Nanobody substitutions against a Methanomicrobiales HIT domain protein

Target, a HIT domain-containing protein from Methanomicrobiales (possibly one domain of it): MLLANDLAYARFDLYPVSPGHLLLIPFRHVASFFEATEAEQAALLSLVHDARRLLDERYAPDGYNIGVNIGAAAGQSVMHLHVHVIPRYVGDMEDPKGGVRGVIPGRRGY

Starting nanobody (VHH): QVQLVESGGSLVQPGGSLRLSCAASGRTISDLSIGWFRQAPGKEREFVAAIILKLDRTNYADSAKGRFTLSRDNTKNTVYLQMNSLKPDDTAVYYCAATTYNTYSARESKYDYWGQGTQVTVSS

Predicted complex (target, then binder):
Amino acid sequence: MLLANDLAYARFDLYPVSPGHLLLIPFRHVASFFEATEAEQAALLSLVHDARRLLDERYAPDGYNIGVNIGAAAGQSVMHLHVHVIPRYVGDMEDPKGGVRGVIPGRRGY
Amino acid sequence: QVQLVESGGSLVQPGGSLRLSCAASGRTISDLSIGWFRQAPGKEREFVAAIILKLDRTNYADSAKGRFTLSRDNTKNTVYLQMNSLKPDDTAVYYCAATTYNTYSARESKYDYWGQGTQVTVSS
Repeated sequence: MLLANDLAYARFDLYPVSPGHLLLIPFRHVASFFEATEAEQAALLSLVHDARRLLDERYAPDGYNIGVNIGAAAGQSVMHLHVHVIPRYVGDMEDPKGGVRGVIPGRRGY
Repeated sequence: QVQLVESGGSLVQPGGSLRLSCAASGRTISDLSIGWFRQAPGKEREFVAAIILKLDRTNYADSAKGRFTLSRDNTKNTVYLQMNSLKPDDTAVYYCAATTYNTYSARESKYDYWGQGTQVTVSS
């Protein structure tokens, strides 16, 4: 395991969107962020900060997108909660304005 | 400490090709990320392309996509920028830059080591 605390751990995504794309995963099998306990949610957020420190040190990204897919309608395909930490680099796409709004591609712009 | 020496810049006609070299010393290029930047007279230096050598991942400026290609020769500890279909707007001093981070950011501030530059002139 790349990073861990009492209730969650991190690993690199097998199919990364960008260099350094991490997945943060609770040890307990739970599908939804809303079904995670308050302690598990706090552990995941603490691990986000640890992930940022590691990614800053190794990849020096220009920014981050952080997100969770909850339910099939949002594209969840594995029913075990994954928090995505996706490093971003100036130049990695044309016109990144909108960020996570791109979950519906034609509705990213504003 | 990393030292970078660019070479290969010259005068070419529009539509021509050049290959620039960035020879590194002090570290193996496999431990580096290498970026190419260029500066035309009277303009700010701008991003051209970058490669994370450990991951073989590249980032190209829109102006370079489809025309410029990064490659490497580990035995010579050298990264190359192949520039095809050159236009007068490509006239600039080209700099290679390096960092030990695994980044291909277009931001100059991410790169710690810089070469002295090589002049490319595309005359109309």

The site comprised the target's Pro16 to Pro19 loop, the stretch from Glu57 to Asp62, which runs from a helix into a strand, and the loop from Tyr89 to Glu94. The starting binder's CDR3 lay along the middle stretch and against target Tyr89 and Val90, while CDR2 reached target Pro19, Val90 and Gly91.

All structures, and all gains or losses in binding, were computed rather than measured. Each candidate was compared with the parent, the best design up to that point. Substitutions were always in the binder, and numbering is sequential along each chain rather than by an antibody scheme.

Candidate 1. If Arg57 was changed to Lys, Asn59 to Thr, Tyr101 to Asn and Ser105 to Ala, predicted binding was far worse. No reliable pose emerged. In the parent, Asn59 hydrogen-bonded to the backbone of target Val90, Ser105 bonded to target Asp62, and Tyr101 rested on target Glu57 and Ala60. Disturbing any of these could have been responsible.

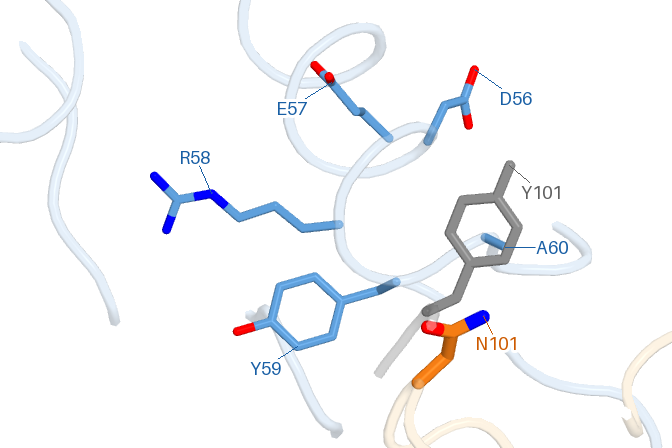
Tyr101 to Asn beside target Glu57 to Ala60, with the old side chain in gray, the new one in orange and target residues in blue. Dashes in these pictures mark polar contacts in a single prediction; a bond that most other predictions lack is treated as absent in the text.

Candidate 2. With Ser105 to Arg in place, the binder was predicted to underperform the parent by a wide margin. It could not be placed with confidence. Arginine might seem a natural partner for target Asp62, but the position probably suited a small hydroxyl better than a long, charged chain.

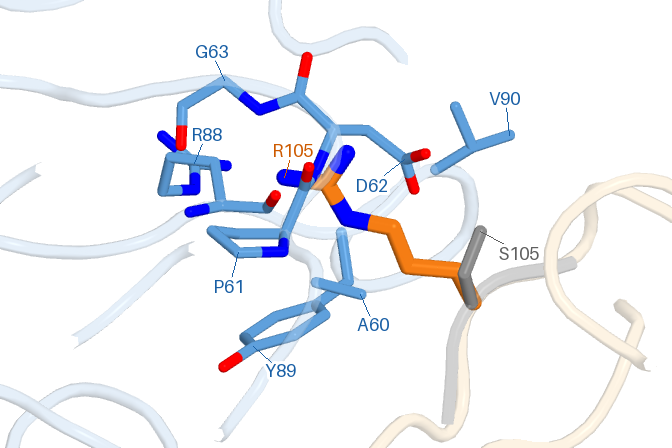
Ser105 to Arg, overlaid on the parent's pose, near target Asp62, Tyr89 and Val90.

Candidate 3. After Thr103 to Val, the computed affinity seemed far lower than the parent's. The pose became uncertain. Threonine had hydrogen-bonded to the backbone of target Tyr59 and leaned on target Tyr89. Valine has nearly the same shape, which suggested that the hydroxyl mattered.

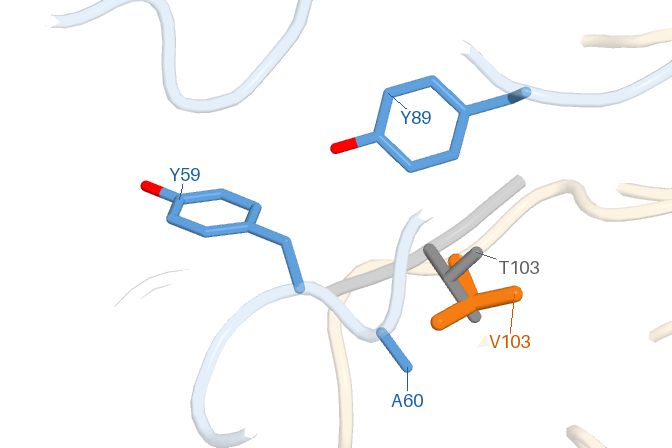
Thr103 to Val with target Tyr59, Ala60 and Tyr89.

Candidate 4. If Arg57 became Tyr, Asn59 Asp, Thr103 Leu and Ser105 Ala, the binder was expected to bind far worse. The model settled on no dependable arrangement. Positions 59, 103 and 105 all lost side-chain hydrogen-bond donors that had engaged the target, a plausible but unresolved cause.

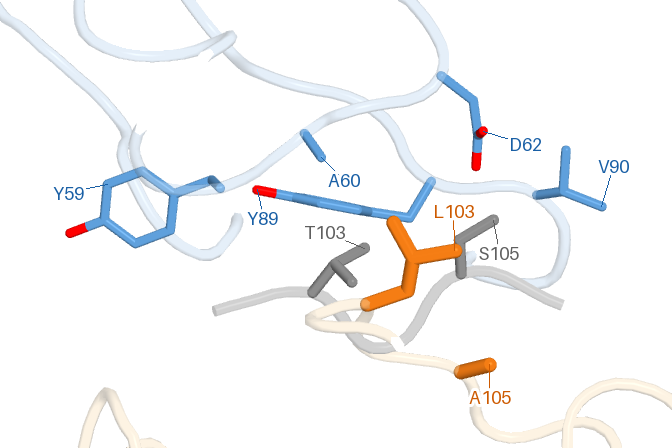
Thr103 to Leu and Ser105 to Ala near target Tyr59, Asp62 and Tyr89.

Candidate 5. With Tyr104 to Val and Ser105 to Tyr, the binder fell far short of the parent in prediction. No trustworthy complex formed. Valine was probably too short to span target Pro19 and Tyr89 as Tyr104 had, while a ring at 105 may have crowded target Asp62.

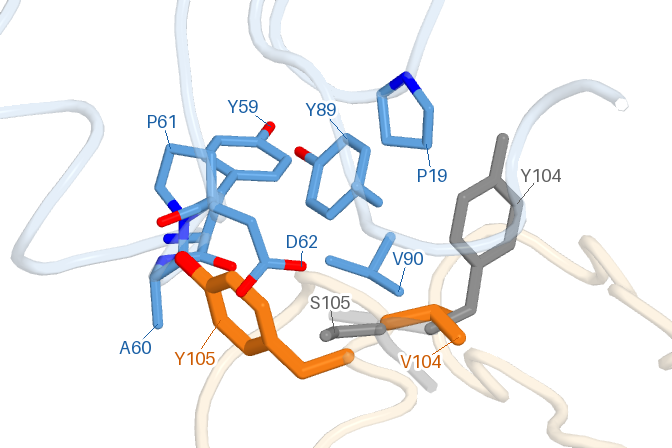
Tyr104 to Val and Ser105 to Tyr, overlaid on the parent's pose, near target Pro19, Asp62 and Tyr89.

Candidate 6. The Tyr101 to Glu variant's predicted affinity appeared lower than the parent's. Glutamate still touched target Ala60 but no longer met target Glu57. A negative charge was probably unwelcome so near that acidic residue.

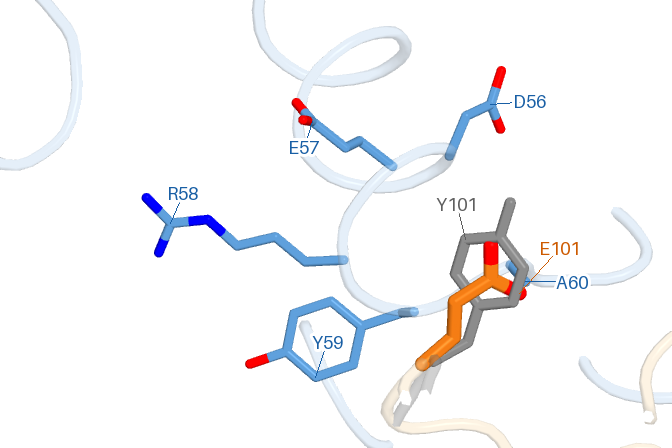
Tyr101 to Glu beside target Glu57 and Ala60.

Candidate 7. If Arg57 was replaced by Phe and Arg107 by Leu, predicted binding was better. Arg57 had only grazed target Val17 to Pro19, whereas phenylalanine settled against target Pro16, Ser18 and Pro19. Aromatic rings often pack well on proline. Leu107 gave up a salt bridge to target Asp62 but stayed against that residue and target Val90, and Tyr104 gained contact with target Asp92. Better nonpolar packing may have outweighed the lost bridge. Both substitutions were carried forward, their separate contributions unknown.

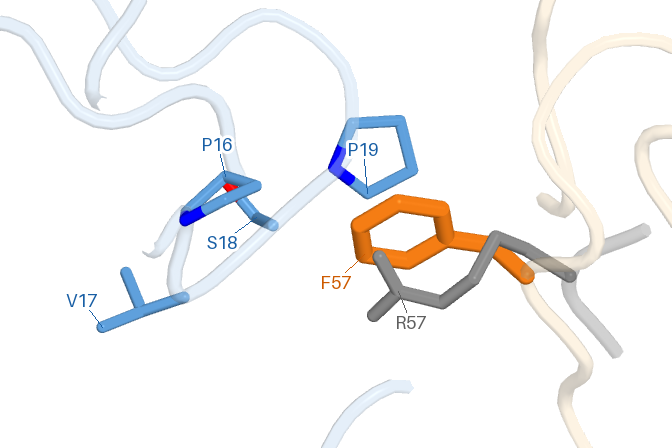
Arg57 to Phe against target Pro16 to Pro19.

Candidate 8. With Leu55 to Val and Tyr101 to Gln, the modelled binder greatly underperformed the parent. Its position on the target was unresolved. Leu55 had only brushed target Pro19 and Tyr59, so removing the ring from target Glu57 and Ala60 was the more visible change, but the contacts did not settle the cause.

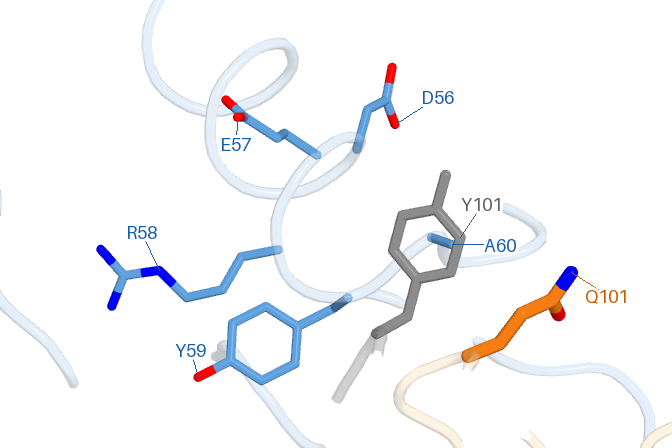
Tyr101 to Gln beside target Glu57 to Ala60.

Candidate 9. For Asn102 to Tyr, the computed affinity seemed higher than the parent's. Both residues made a backbone-to-backbone hydrogen bond with target Arg58 and lay against target Tyr59, so the contacts alone did not explain the gain. The larger aromatic surface may have fitted target Tyr59 better. Tyr102 was carried forward.

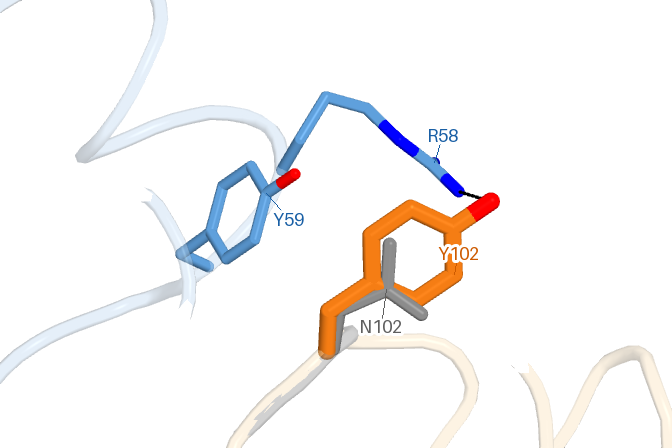
Asn102 to Tyr with target Arg58 and Tyr59.

Candidate 10. If Tyr102 and Tyr104 were both changed to Met, the binder was predicted to bind worse. Met102 kept the same partners. Met104 still reached target Pro19 and Tyr89 but lost target Asp92, and Ser105 lost a contact with target Tyr89. Thr103 regained its bond to the target Tyr59 backbone, which this parent had managed without. Flexible methionines probably filled the site less well than flat rings.

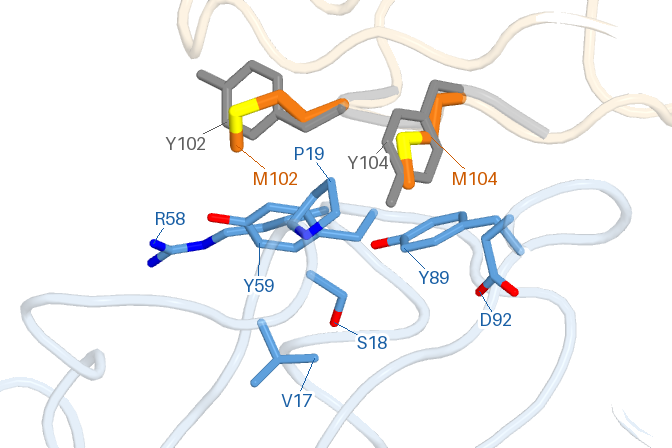
Tyr102 to Met and Tyr104 to Met among target Pro19, Tyr59, Tyr89 and Asp92.

Candidate 11. With Ile52 to Leu and Ala106 to Phe, predicted binding fell far below the parent's. No credible pose was found. Ile52 had touched target Pro19, and Ala106 had sat against target Val90, hydrogen-bonded backbone to backbone. So close an approach may have left no room for a ring, although Leu52 could also have contributed.

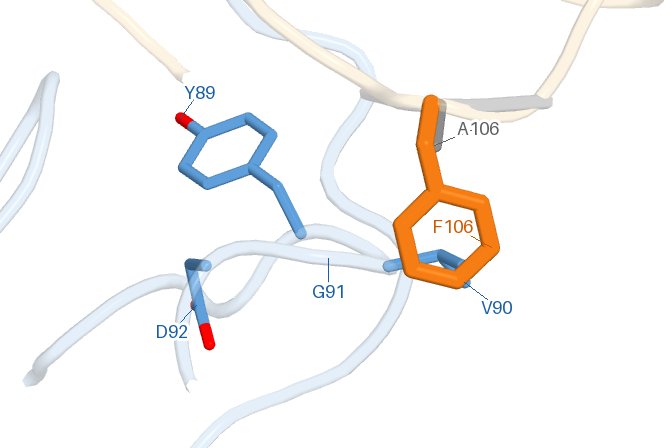
Ala106 to Phe, overlaid on the parent's pose, beside target Tyr89 to Asp92.

Candidate 12. The variant with Ile52 to Pro and Tyr102 to Phe seemed to have far lower computed affinity. Its placement was unreliable. Phenylalanine preserved the ring that had faced target Tyr59, making proline the likelier cause: it lacks a backbone NH and could have distorted CDR2 near target Pro19.

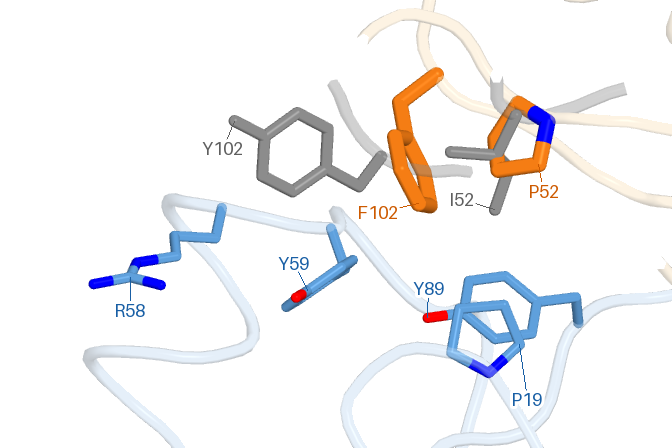
Ile52 to Pro and Tyr102 to Phe near target Pro19 and Tyr59.

Candidate 13. If Asn59 was changed to Lys, the binder was expected to bind worse. Lysine kept contact with target Gly91 and reached target Asp92, but formed no salt bridge and lost the hydrogen bond to the target Val90 backbone. Tyr104 also came away from target Asp92. The short amide apparently suited this loop better than a long, positive chain.

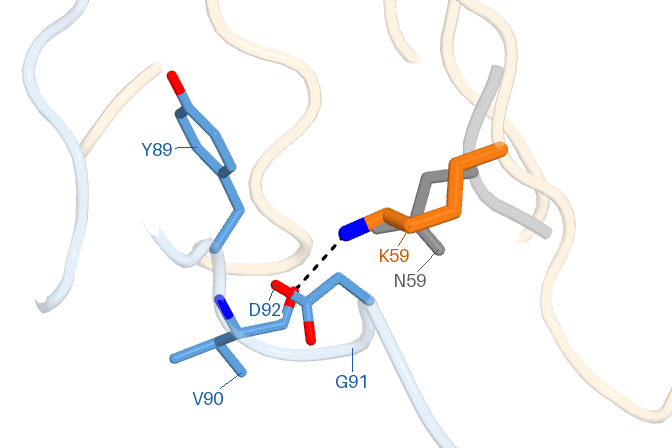
Asn59 to Lys beside target Val90, Gly91 and Asp92.

Candidate 14. With Phe57 to Leu, Asn59 to Ser, Tyr101 to Asp and Ala106 to Thr, the binder was predicted to trail the parent badly. There was no dependable pose. The substitutions removed the ring on the target's proline loop, shortened the donor to target Val90, put an acid near target Glu57 and added bulk against target Val90. Their effects could not be separated.

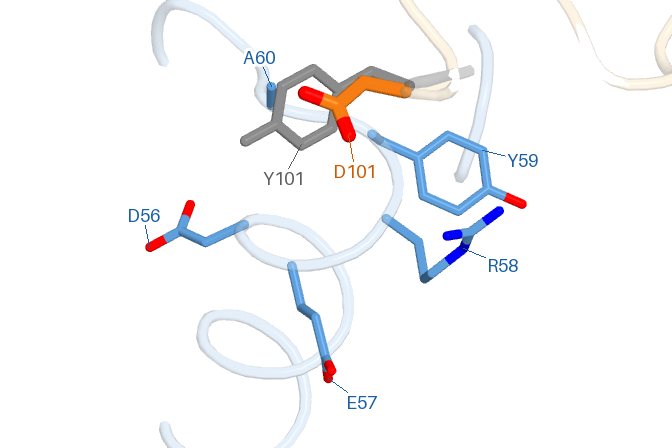
Tyr101 to Asp, overlaid on the parent's pose, near target Glu57 to Ala60.

Candidate 15. After Tyr101 to Met, Tyr102 to His, Thr103 to Ile and Tyr104 to Phe, modelled affinity appeared far lower than the parent's. The complex was poorly defined. These consecutive CDR3 residues had covered target Glu57 to Ala60, Pro19, Tyr89 and Asp92. All lost their hydroxyls, and altering them together may have reshaped the loop.

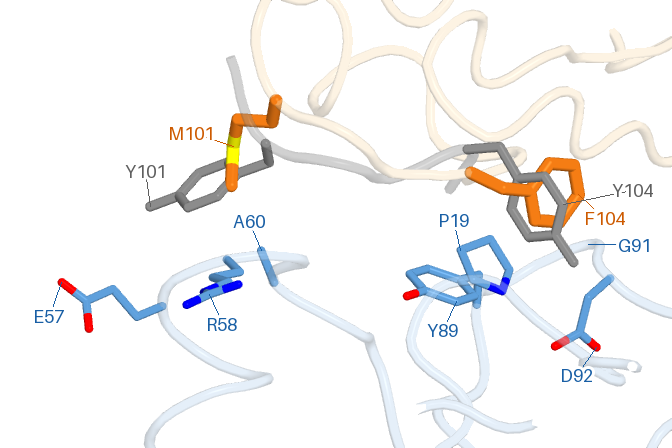
Tyr101 to Met and Tyr104 to Phe near target Pro19, Glu57, Ala60 and Tyr89.

Candidate 16. If Asn59 became Asp and Tyr102 became Leu, predicted binding was far worse. Asp59 lost the bond to target Val90 and only skimmed target Gly91 and Asp92. Aspartate cannot donate as asparagine does, and target Asp92 may have repelled it. Leu102 kept the backbone bond and lay against target Arg58 and Tyr59. Elsewhere, Thr103 regained its bond to target Tyr59, but Phe57 left target Pro16 and Lys110 lost its bond to the target Pro61 backbone. Neither substitution could be blamed alone.

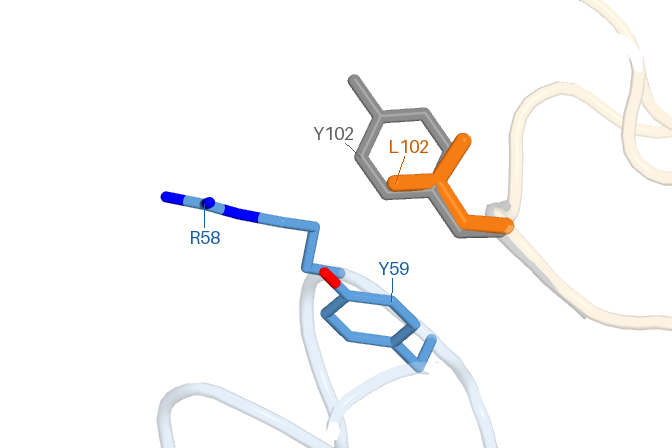
Tyr102 to Leu with target Arg58 and Tyr59.

Candidate 17. With Phe57 to Tyr, Asn59 to Val, Tyr101 to Glu and Leu107 to Asp, the modelled binder greatly underperformed the parent. No convincing pose remained. Glu101 had already been unfavorable alone, Val59 could not supply the bond to target Val90, and Asp107 put like charge beside target Asp62. These likely liabilities obscured any effect of Tyr57.

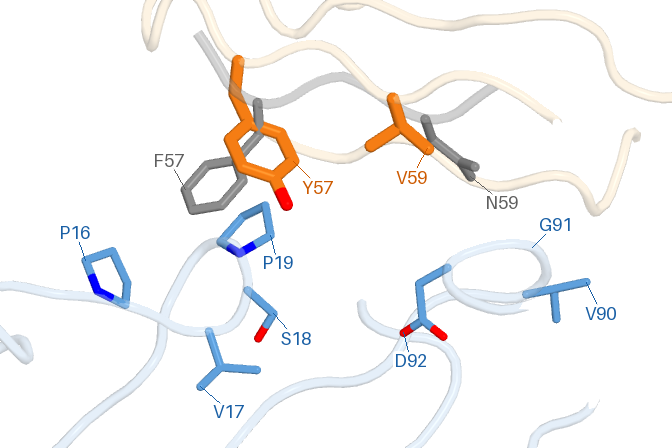
Phe57 to Tyr and Asn59 to Val near target Pro16 to Pro19 and Val90 to Asp92.

Candidate 18. The variant with Ile52 to Val, Asp56 to Gly, Tyr101 to Arg and Ser109 to Glu seemed to have higher predicted affinity than the parent. Tyr101 had covered target Glu57, Tyr59 and Ala60; arginine instead lay along target Arg58 and Ala60. Positive charge may have suited the nearby acidic residues, although no salt bridge appeared. Val52 loosened against target Pro19, Phe57 gained target Val17, and positions 56 and 109 made no lasting contact before or after. All four were carried forward, with none individually credited.

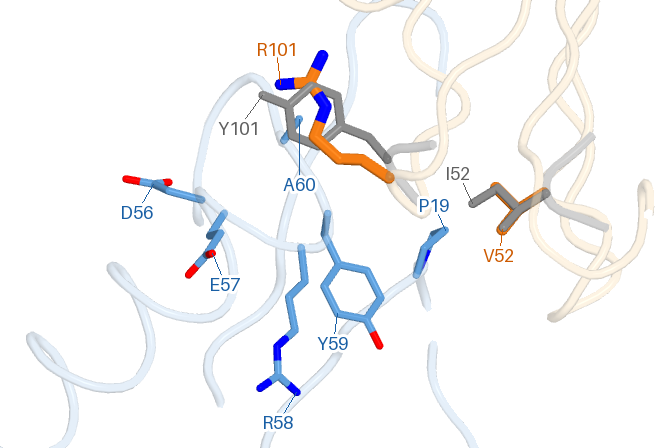
Tyr101 to Arg and Ile52 to Val near target Arg58, Ala60 and Pro19.

Candidate 19. If Gly56 was changed to Asp, Phe57 to Arg, Tyr102 to Gly and Leu107 to Arg, the binder was predicted to bind far worse. It could no longer be positioned reliably. Three substitutions restored starting residues, giving up the ring on target Pro16 to Pro19 among other changes. Gly102 removed the side chain against target Tyr59 and may also have loosened CDR3.

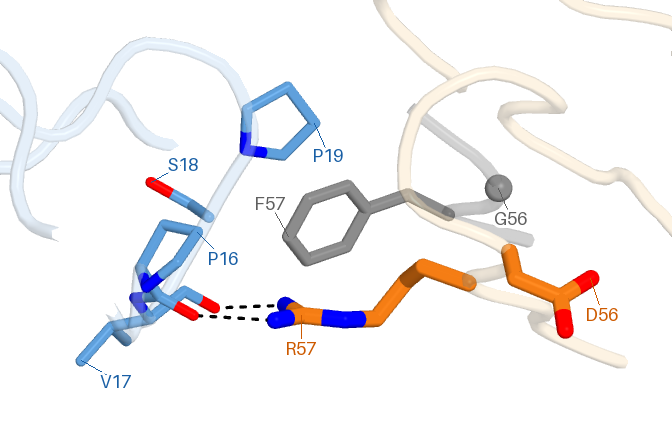
Phe57 to Arg and Gly56 to Asp near target Pro16 to Pro19.

The best design overall was candidate 18, which had a confidently modelled interface and was predicted to bind far better than the start. It carried Ile52 to Val, Asp56 to Gly, Arg57 to Phe, Tyr101 to Arg, Asn102 to Tyr, Arg107 to Leu and Ser109 to Glu.

Final sequence: QVQLVESGGSLVQPGGSLRLSCAASGRTISDLSIGWFRQAPGKEREFVAAIVLKLGFTNYADSAKGRFTLSRDNTKNTVYLQMNSLKPDDTAVYYCAATTRYTYSALEEKYDYWGQGTQVTVSS

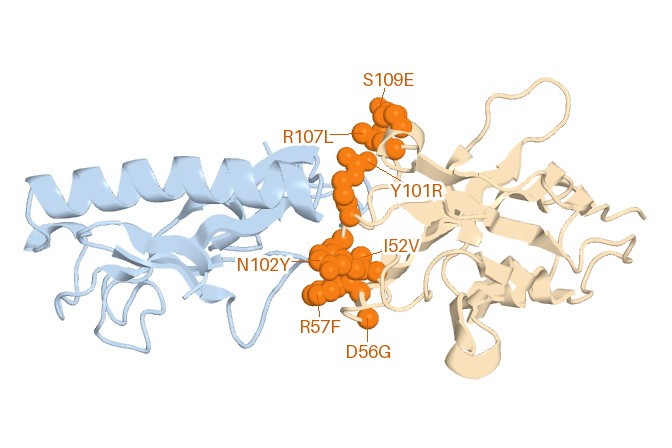
The final complex, with the target in pale blue, the binder in pale orange and side chains that differ from the start as orange spheres.

For this target, the predictions favored rings on the exposed prolines and tyrosines: binder Phe57 on target Pro16 to Pro19, Tyr102 on target Tyr59, and Tyr104 between target Pro19 and Tyr89. Only Tyr102 was tested alone. They also favored compact polar residues, with Asn59 bonding to the target Val90 backbone, Thr103 against target Tyr89, and Ser105 bonding to target Asp62. Binder residues 102 and 106 anchored CDR3 through backbone bonds to target Arg58 and Val90, and Ala106 probably needed to stay small. Leucine served at 107, while Lys110, never varied, kept a salt bridge to target Asp62. Position 101 accommodated tyrosine or arginine.

The predictions disfavored glutamate at binder position 101, lysine at 59, valine at 103 and arginine at 105, each tested alone. Combined substitutions also argued, less firmly, against acids at 59 or 107, bulk at 106, proline at 52 and giving up the ring at 104.